# Shaping a helical minibinder against L-rhamnose mutarotase

The target is an L-rhamnose mutarotase from Actinomycetes, and the binder is a 73-residue miniprotein. Every structure and binding effect here comes from computation, not measurement.

Target sequence: MTTFPTTPVPIPANQHRSRRFGQVIGVHPEHRQEYLRLHAAVWPEVEAALTRANVRNYTIFIHDDLLFAYFEYVGDDLEADLASIAADPTTQRWWTHTDPCQRRLTDGPGGPWTEMTEVWHLD

Starting binder: QELEEELELFLEAVETNAERITSPFGRRLKRAKDAKEREKILKLFRKTMANFLETAAEEFEKILKKEEEDDDQ

This is the structural model for those sequences.
Amino acid sequence: MTTFPTTPVPIPANQHRSRRFGQVIGVHPEHRQEYLRLHAAVWPEVEAALTRANVRNYTIFIHDDLLFAYFEYVGDDLEADLASIAADPTTQRWWTHTDPCQRRLTDGPGGPWTEMTEVWHLD
Amino acid sequence: QELEEELELFLEAVETNAERITSPFGRRLKRAKDAKEREKILKLFRKTMANFLETAAEEFEKILKKEEEDDDQ
């Protein structure tokens, strides 16, 4: 009288806390090639800082004079992880090279990128 | 002059970076549970800002040195 399930019970997918971010910013036309050059060889410590901060699938697309960033965050404390990125000396220096290439699309406080609203997602 | 324009663009970028660097610390301090956690956050903030200012100064000086290297010495 030993029986076992023929179909495993599915593990509930309760982890829907990974967060997706979409951002947009302009690139100055006269600095477009410098932006592309920088991102053809992102400094390894900048990449490491992002990875340590639980940033995944960080991708930047370009179309005309617009840059579109997508990334996912898989950590537990976003503000602590953002602070760790900001505290990284190599990342701070990296931003002094990339920010002059970028053109803000919105006025006001916050980062230089404009946050986009997610309107649809499929796993 | 081209030097002046490069320095102005750099200084604008420094202003943008300052906001990007400081914002996470403000949000962390708002959530801090006790004085010990607040002190830990503030210690990191002080180190972070010190490095930011040093980095900005160093990159500013590189811009000036590049112009001096192009001049007859």

The binder lays two helices across a largely helical face of the target. Along the first, Leu9 meets target His31, Ala13 sits on target Asp99 and Pro100, and Asn17, Arg20 and Ile21 gather around target Trp95. Farther on, Pro24 and Phe25 cover target Ala83, while Arg27 and Arg31 pair with target Glu79 and Asp77. The second helix runs past target Gln92 and brings Glu58 and Glu59 up to target Arg93.

## 1. Ser23 to Ala

Following the swap of Ser23 to Ala, predicted binding is greatly enhanced. The serine, in the first helix, has no stable partner, and the alanine only grazes target Gly110. Elsewhere, binder Thr48 settles on target Ala86 and binder Phe52 on target Gln92, while Ile21 and Leu44 lose packing. Alanine favors a helix more than serine does, so it may help by steadying the fold. Ala23 is carried forward.

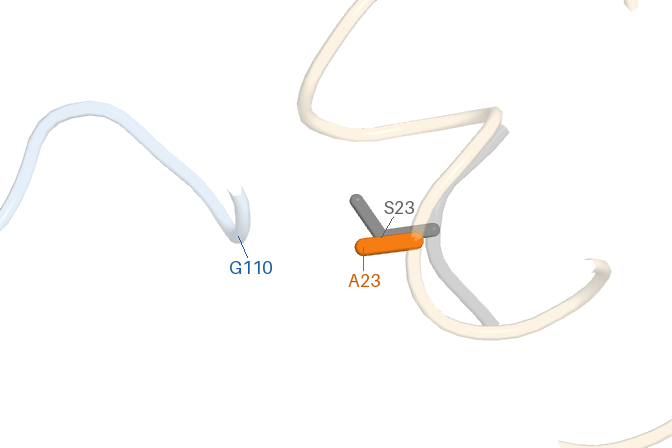
Ser23 to Ala near target Gly110, with the old side chain gray, the new one orange and target residues blue. In every panel, a dashed line is a polar contact in that particular model; only those that persist from model to model count as bonds in the text.

## 2. Glu59 to Asp

The Glu59 to Asp variant is predicted to engage the target far less strongly than the best design so far. From the second helix, the glutamate packs against target Arg93 and Thr96, forms a salt bridge with that arginine and hydrogen-bonds to target His97. Aspartate keeps only the salt bridge, and binder Thr48 loses contacts too. The charge is unchanged, so the missing reach is the likely cost. Glu59 stays.

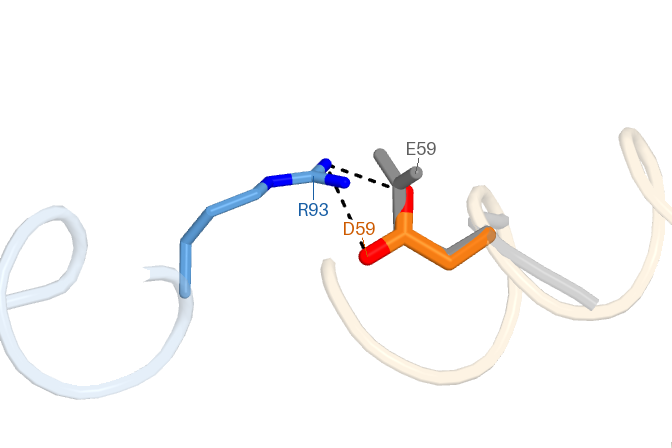
Glu59 to Asp beside target Arg93, with the old binder laid onto the new pose.

## 3. Ala23 to Leu

Computationally, the binder carrying Ala23 to Leu binds much less favorably than the best design so far. The light touch on target Gly110 disappears with nothing to replace it, and binder Arg31 and Thr48 lose packing. Since alanine beats both serine and leucine, this position seems to suit a side chain that is small as well as helix-friendly. Ala23 remains.

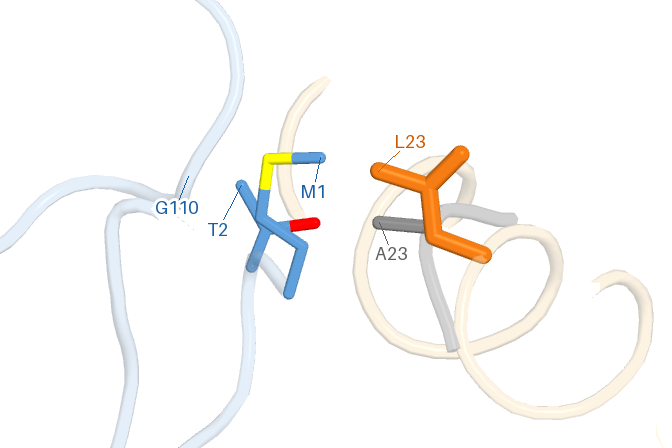
Ala23 to Leu with target Met1, Thr2 and Gly110.

## 4. Phe10 to Thr, Ile21 to Ser, Phe25 to Trp, Thr48 to Phe

Where Phe10 to Thr, Ile21 to Ser, Phe25 to Trp and Thr48 to Phe are made together, predicted affinity drops steeply. The variant has no reliable placement on the target. Phe10 loses the ring that lay on target Thr96, and Ile21 turns polar, while larger rings arrive where Phe25 and Thr48 met target Ala83, Ala86 and Ala87. Crowding of that shallow patch is plausible, but no single swap can be blamed. All are dropped.

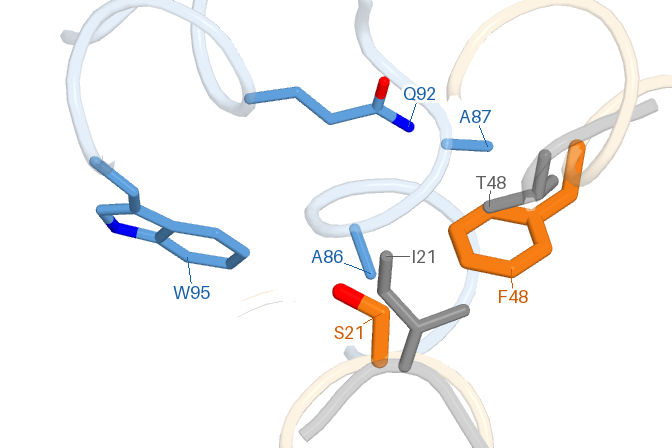
Thr48 to Phe and Ile21 to Ser with target Ala86, Ala87, Gln92 and Trp95.

## 5. Leu9 to Tyr, Glu19 to Tyr, Arg20 to Tyr, Arg31 to Lys

Swapped into the best design so far, Leu9 to Tyr, Glu19 to Tyr, Arg20 to Tyr and Arg31 to Lys severely impair predicted binding. The docking becomes too uncertain to read new contacts. Previously, Glu19, Arg20 and Arg31 formed salt bridges with target Arg104, Asp99 and Asp77, respectively. Lysine keeps its charge but the tyrosines are neutral and bulky, so lost pairing and poor fit may both contribute. The set is discarded.

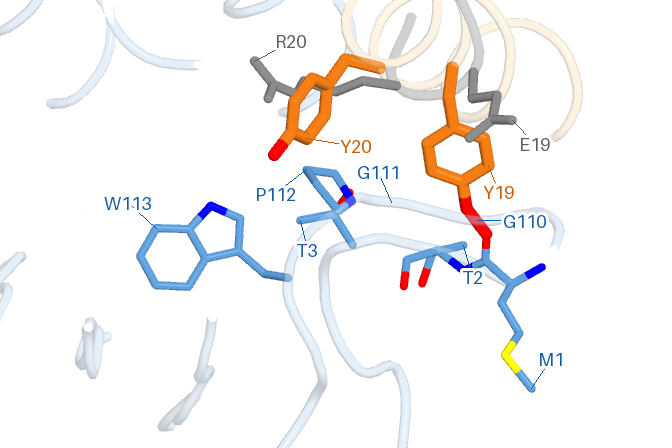
Arg20 to Tyr and Glu19 to Tyr near target Met1 to Thr3 and Gly110 to Trp113.

## 6. Phe10 to Tyr, Asn17 to Ser, Glu19 to Met, Phe52 to Thr

The variant with Phe10 to Tyr, Asn17 to Ser, Glu19 to Met and Phe52 to Thr loses much of its predicted affinity. Tyr10 leaves target Thr96. Ser17 only brushes target Asp99, where asparagine made a hydrogen bond and also leaned on target Trp95. Met19 trades the salt bridge to target Arg104 for packing on target Pro109, and Thr52 hydrogen-bonds to target Gln92 without the ring's packing. The interface thins in several places, and nothing is kept.

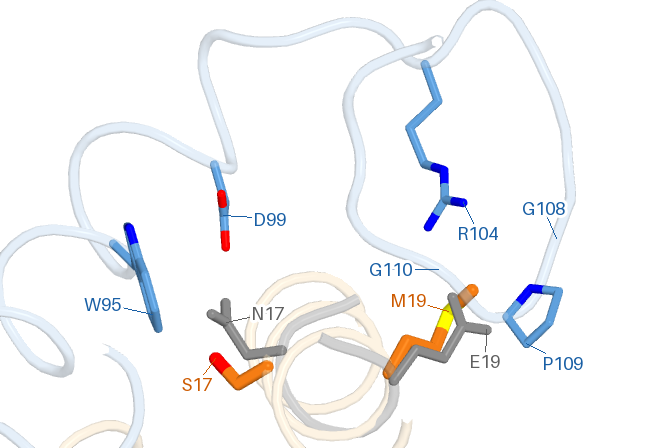
Glu19 to Met and Asn17 to Ser with target Trp95, Asp99, Arg104 and Pro109.

## 7. Glu58 to Asp

Following Glu58 to Asp, modelled binding is sharply reduced. Either acid forms a salt bridge with target Arg93, so the local contact does not explain the result. Binder Arg31 does come off target Glu79, and binder Thr48 off target Ala86, hinting that the shorter side chain shifts the pose or weakens the helix. Glu58 is retained.

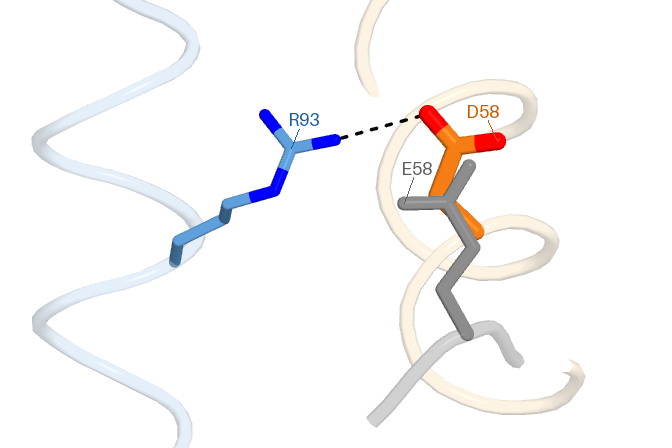
Glu58 to Asp beside target Arg93.

## 8. Phe10 to Ser, Ala13 to Tyr, Asn51 to Thr, Phe52 to Gln

The variant combining Phe10 to Ser, Ala13 to Tyr, Asn51 to Thr and Phe52 to Gln is expected to engage the target far more weakly than the best design so far. No trustworthy pose emerges. Ala13 lay close against target Asp99 and Pro100, where tyrosine may not fit, and both phenylalanines that rested on target Thr96 are gone. These causes cannot be separated, and the swaps are set aside.

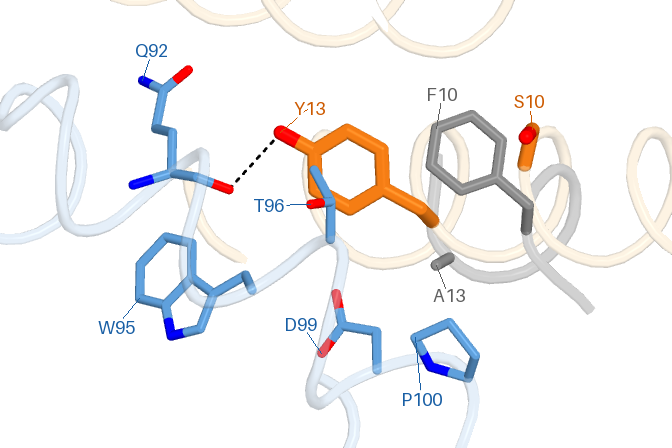
Ala13 to Tyr and Phe10 to Ser with target Trp95, Thr96, Asp99 and Pro100.

## 9. Glu58 to Lys

In the calculations, the binder carrying Glu58 to Lys binds very unfavorably compared with the best design so far. It has no dependable docked position. A positive charge replaces the acid that paired with target Arg93, probably turning attraction into repulsion. Taken with the aspartate result, this suggests that both charge and length matter, and Glu58 stays.

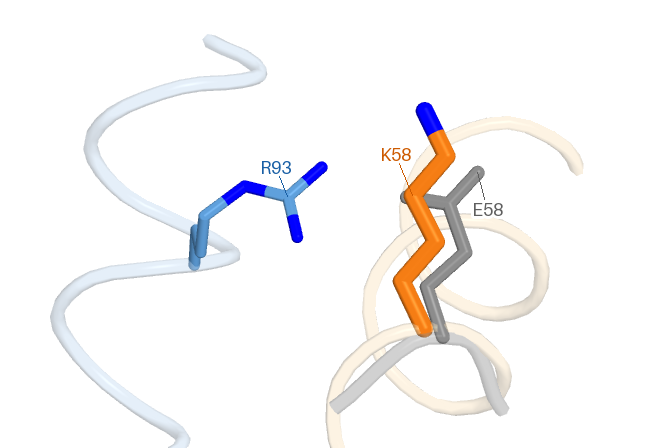
Glu58 to Lys beside target Arg93, with the variant laid onto the earlier design's pose.

## 10. Pro24 to Ile

Where Pro24 to Ile is made, the binder's predicted affinity climbs. Both residues pack on target Leu82 and Ala83, so no new partner explains the gain. Isoleucine may cover this nonpolar patch better, and it restores a backbone NH within the first helix, where proline cannot donate a hydrogen bond. Ile24 joins the best design so far.

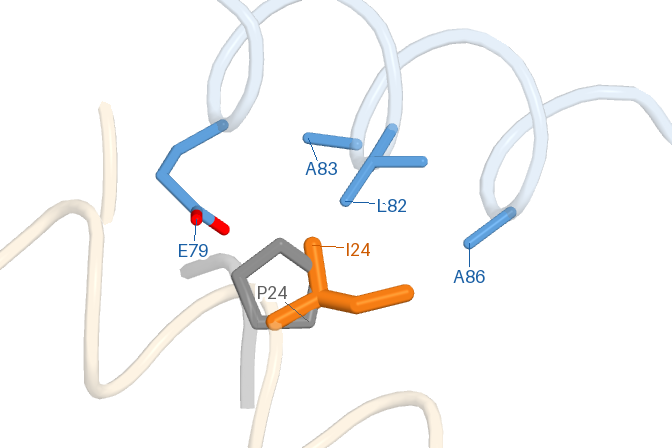
Pro24 to Ile with target Glu79, Leu82, Ala83 and Ala86.

## 11. Phe52 to Leu

Introduced into the best design so far, Phe52 to Leu impairs modelled binding. The ring packed on target Gln92, whereas leucine holds that residue only through a backbone hydrogen bond. Binder Leu9 and Phe10 also lose their packing on target His28 and Thr96. The broad aromatic face may help seat both helices, and Phe52 is kept.

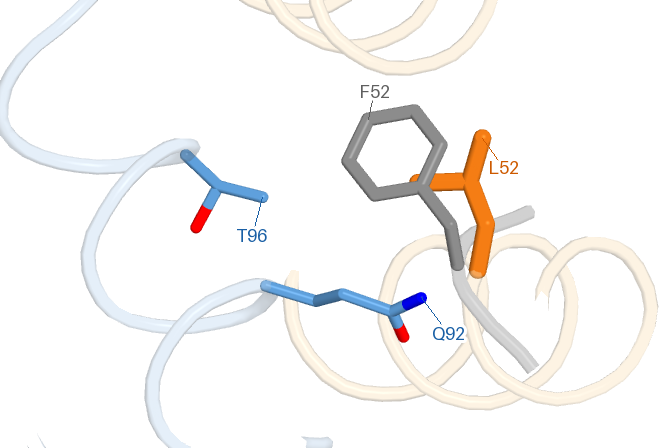
Phe52 to Leu with target Gln92 and Thr96.

## 12. Leu9 to Asn, Asn17 to Gln, Arg28 to Leu, Arg46 to Glu

The variant with Leu9 to Asn, Asn17 to Gln, Arg28 to Leu and Arg46 to Glu gains predicted affinity. Leucine at position 9 simply packed on target His28, but the asparagine amide hydrogen-bonds to it and to the backbone of target Pro100. Gln17 preserves the contacts with target Trp95 and Asp99. Leu28 stays on target Glu79 but leaves target Ala80, and position 46 has no lasting target contact either way.

Nearby, binder Ile21 regains target Trp95, and binder Arg20 gives up its salt bridge to target Asp99 and packs on target Gly111. The new hydrogen bonds are an appealing explanation, but the credit belongs to the group, and all four swaps are carried forward.

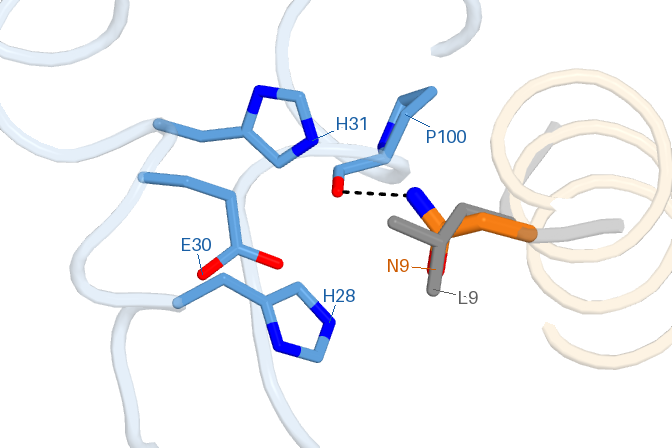
Leu9 to Asn with target His28, Glu30, His31 and Pro100.

## 13. Glu2 to Lys, Glu19 to Gly, Lys43 to Glu, Thr55 to Val

Following Glu2 to Lys, Glu19 to Gly, Lys43 to Glu and Thr55 to Val, predicted binding is reduced. Positions 2 and 43 make no steady contact before or after, and Val55 packs on target Arg93 as threonine did. Gly19 forfeits the salt bridge to target Arg104 and may loosen the helix, making it the likeliest suspect, though it is not tested alone. None is adopted.

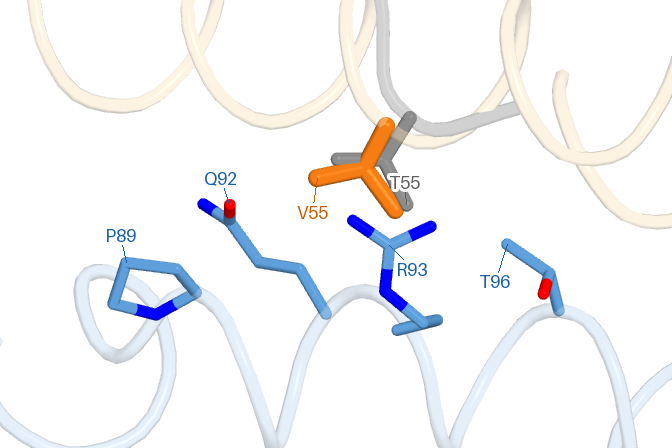
Thr55 to Val with target Pro89, Gln92, Arg93 and Thr96.

## 14. Arg20 to Asn, Arg27 to Ala, Leu28 to Phe, Glu58 to Gln

The variant bearing Arg20 to Asn, Arg27 to Ala, Leu28 to Phe and Glu58 to Gln is predicted to engage the target much less strongly than the best design so far. Its placement is unresolved. Ala27 and Gln58 cannot sustain the salt bridges to target Glu79 and Arg93, which lie far apart on the interface. Losing both anchors could account for the result, although the other swaps may contribute. All are rejected.

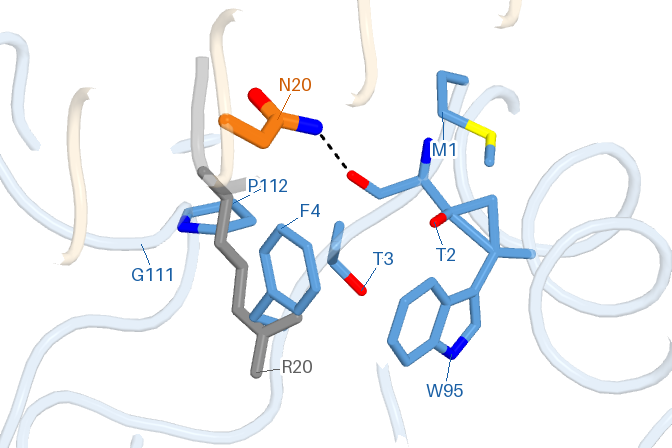
Arg20 to Asn near target Met1 to Phe4, Trp95, Gly111 and Pro112.

## 15. Asn9 to Phe, Gln17 to Asn, Arg27 to Trp, Ala56 to Ile

Computationally, the binder carrying Asn9 to Phe, Gln17 to Asn, Arg27 to Trp and Ala56 to Ile binds far less favorably than the best design so far. Phe9 packs on target His31 and Pro100 in place of hydrogen bonding. Asn17 misses the bond to target Asp99, Trp27 touches target Glu79 without a salt bridge, and Ile56 loses a faint contact with target Thr96. Packing appears a poor substitute for these polar links, and the swaps go no further.

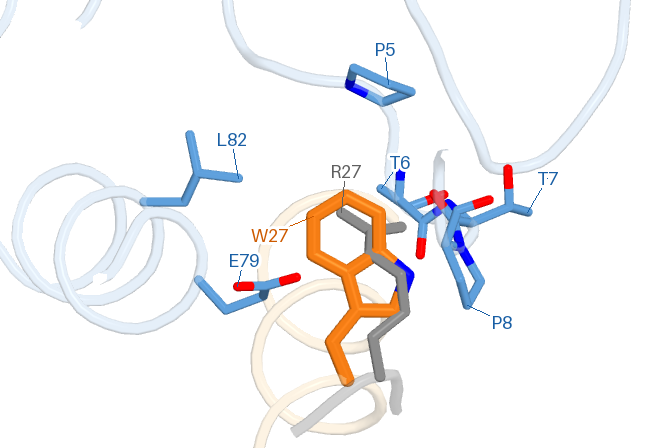
Arg27 to Trp with target Pro5 to Pro8, Glu79 and Leu82.

## 16. Ala32 to Ser, Phe52 to Leu, Leu53 to Met, Lys62 to Ala

Where Ala32 to Ser, Phe52 to Leu, Leu53 to Met and Lys62 to Ala are combined, computed affinity falls a long way. Position 32, in the loop, and position 53 have no stable target partner. Ala62 removes a positive charge near target Arg93, which ought to help, but Leu52 only skims target Gln92, and binder Asn9 and Gln17 each lose a hydrogen bond. Leu52 was already unfavorable alone and probably shares the blame. The set is dropped.

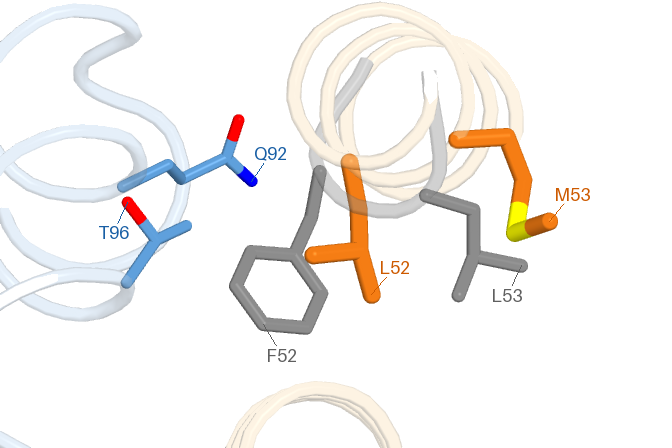
Phe52 to Leu and Leu53 to Met with target Gln92 and Thr96.

## 17. Asn51 to Ser

Swapped into the best design so far, Asn51 to Ser leaves predicted binding essentially unchanged. Serine hydrogen-bonds to target Gln92, which the asparagine only just reached. An exposed bond like this may do little more than replace one with water. Asn51 remains.

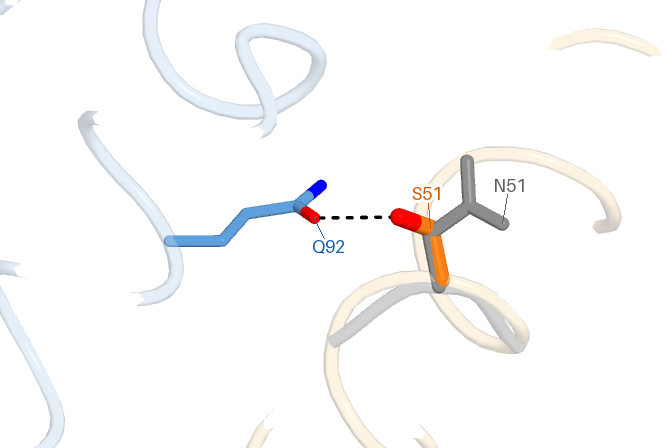
Asn51 to Ser beside target Gln92.

## 18. Phe10 to Leu

The Phe10 to Leu variant loses predicted affinity. Leucine still packs on target Thr96, but binder Asn9, Arg20 and Ile21 lose their contacts with target Pro100, Gly111 and Trp95, respectively. The phenyl ring may therefore help position the first helix as a whole. Phe10 stays.

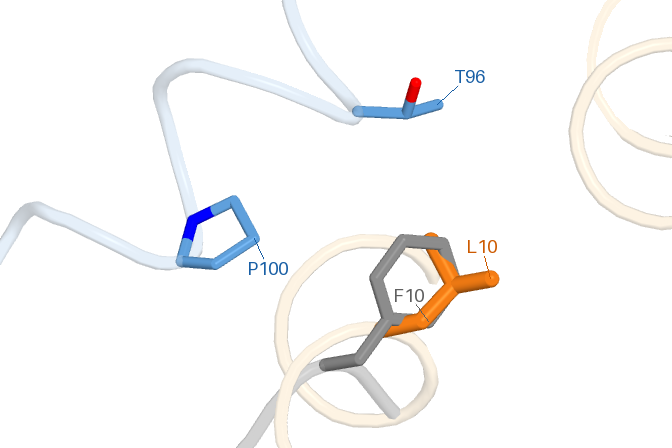
Phe10 to Leu with target Thr96 and Pro100.

## 19. Arg20 to Asp, Phe25 to Leu, Leu28 to Thr, Glu59 to Pro

Following Arg20 to Asp, Phe25 to Leu, Leu28 to Thr and Glu59 to Pro, predicted binding is greatly reduced. The model offers no credible pose. Proline removes the acid that engaged target Arg93 and His97 and may disrupt the second helix, while Asp20 brings a like charge toward target Asp99. Either could be costly, as could the smaller side chains facing target Ala83 and Glu79. None is retained.

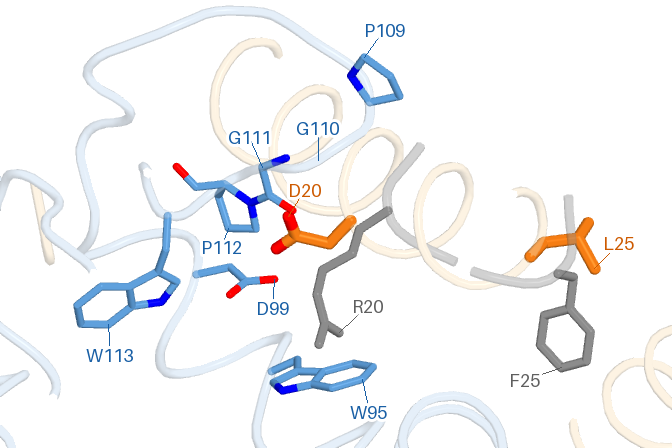
Arg20 to Asp and Phe25 to Leu, with the variant laid onto the earlier design's pose and target Trp95, Asp99 and Pro109 to Trp113 drawn.

## What this target wants from a binder

The best overall is design 12, which has a confidently modelled interface and is predicted to bind far better than the start. It carries Ser23 to Ala, Pro24 to Ile, Leu9 to Asn, Asn17 to Gln, Arg28 to Leu and Arg46 to Glu.

Final binder: QELEEELENFLEAVETQAERITAIFGRLLKRAKDAKEREKILKLFEKTMANFLETAAEEFEKILKKEEEDDDQ

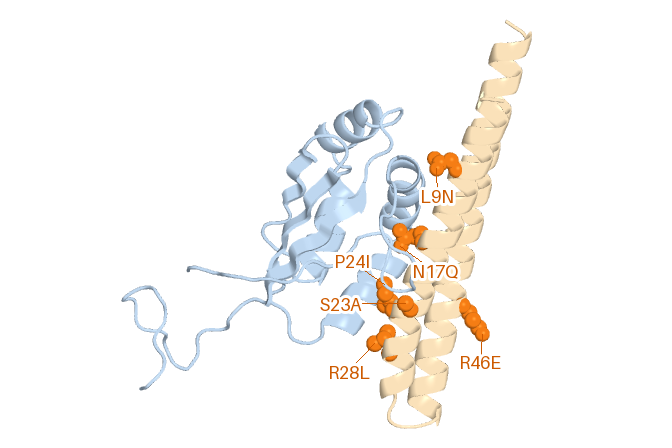
The final complex, with the target pale blue, the binder pale orange and side chains that differ from the start as orange spheres.

On the first helix, the predictions favor a small alanine at 23, a nonpolar isoleucine at 24 over target Leu82 and Ala83, and phenylalanine at 10 on target Thr96. On the second, they favor an aromatic ring at 52 against target Gln92 and full-length glutamates at 58 and 59 facing target Arg93. Position 51 accepts either asparagine or serine.

Other preferences are less certain, because those positions changed only in groups. The favored design has amides at 9 and 17 bonding to target His28, Pro100 and Asp99, an acid at 19 for target Arg104, and arginines at 27 and 31 for target Glu79 and Asp77. Binder Ala13, Ile21, Phe25 and Thr48 supply close packing on target Pro100, Trp95 and the patch from Ala83 to Ala87.

The predictions argue against shortening the glutamates at 58 and 59, reversing the charge at 58, adding bulk at 23, leaving proline at 24, or trading the rings at 10 and 52 for leucine.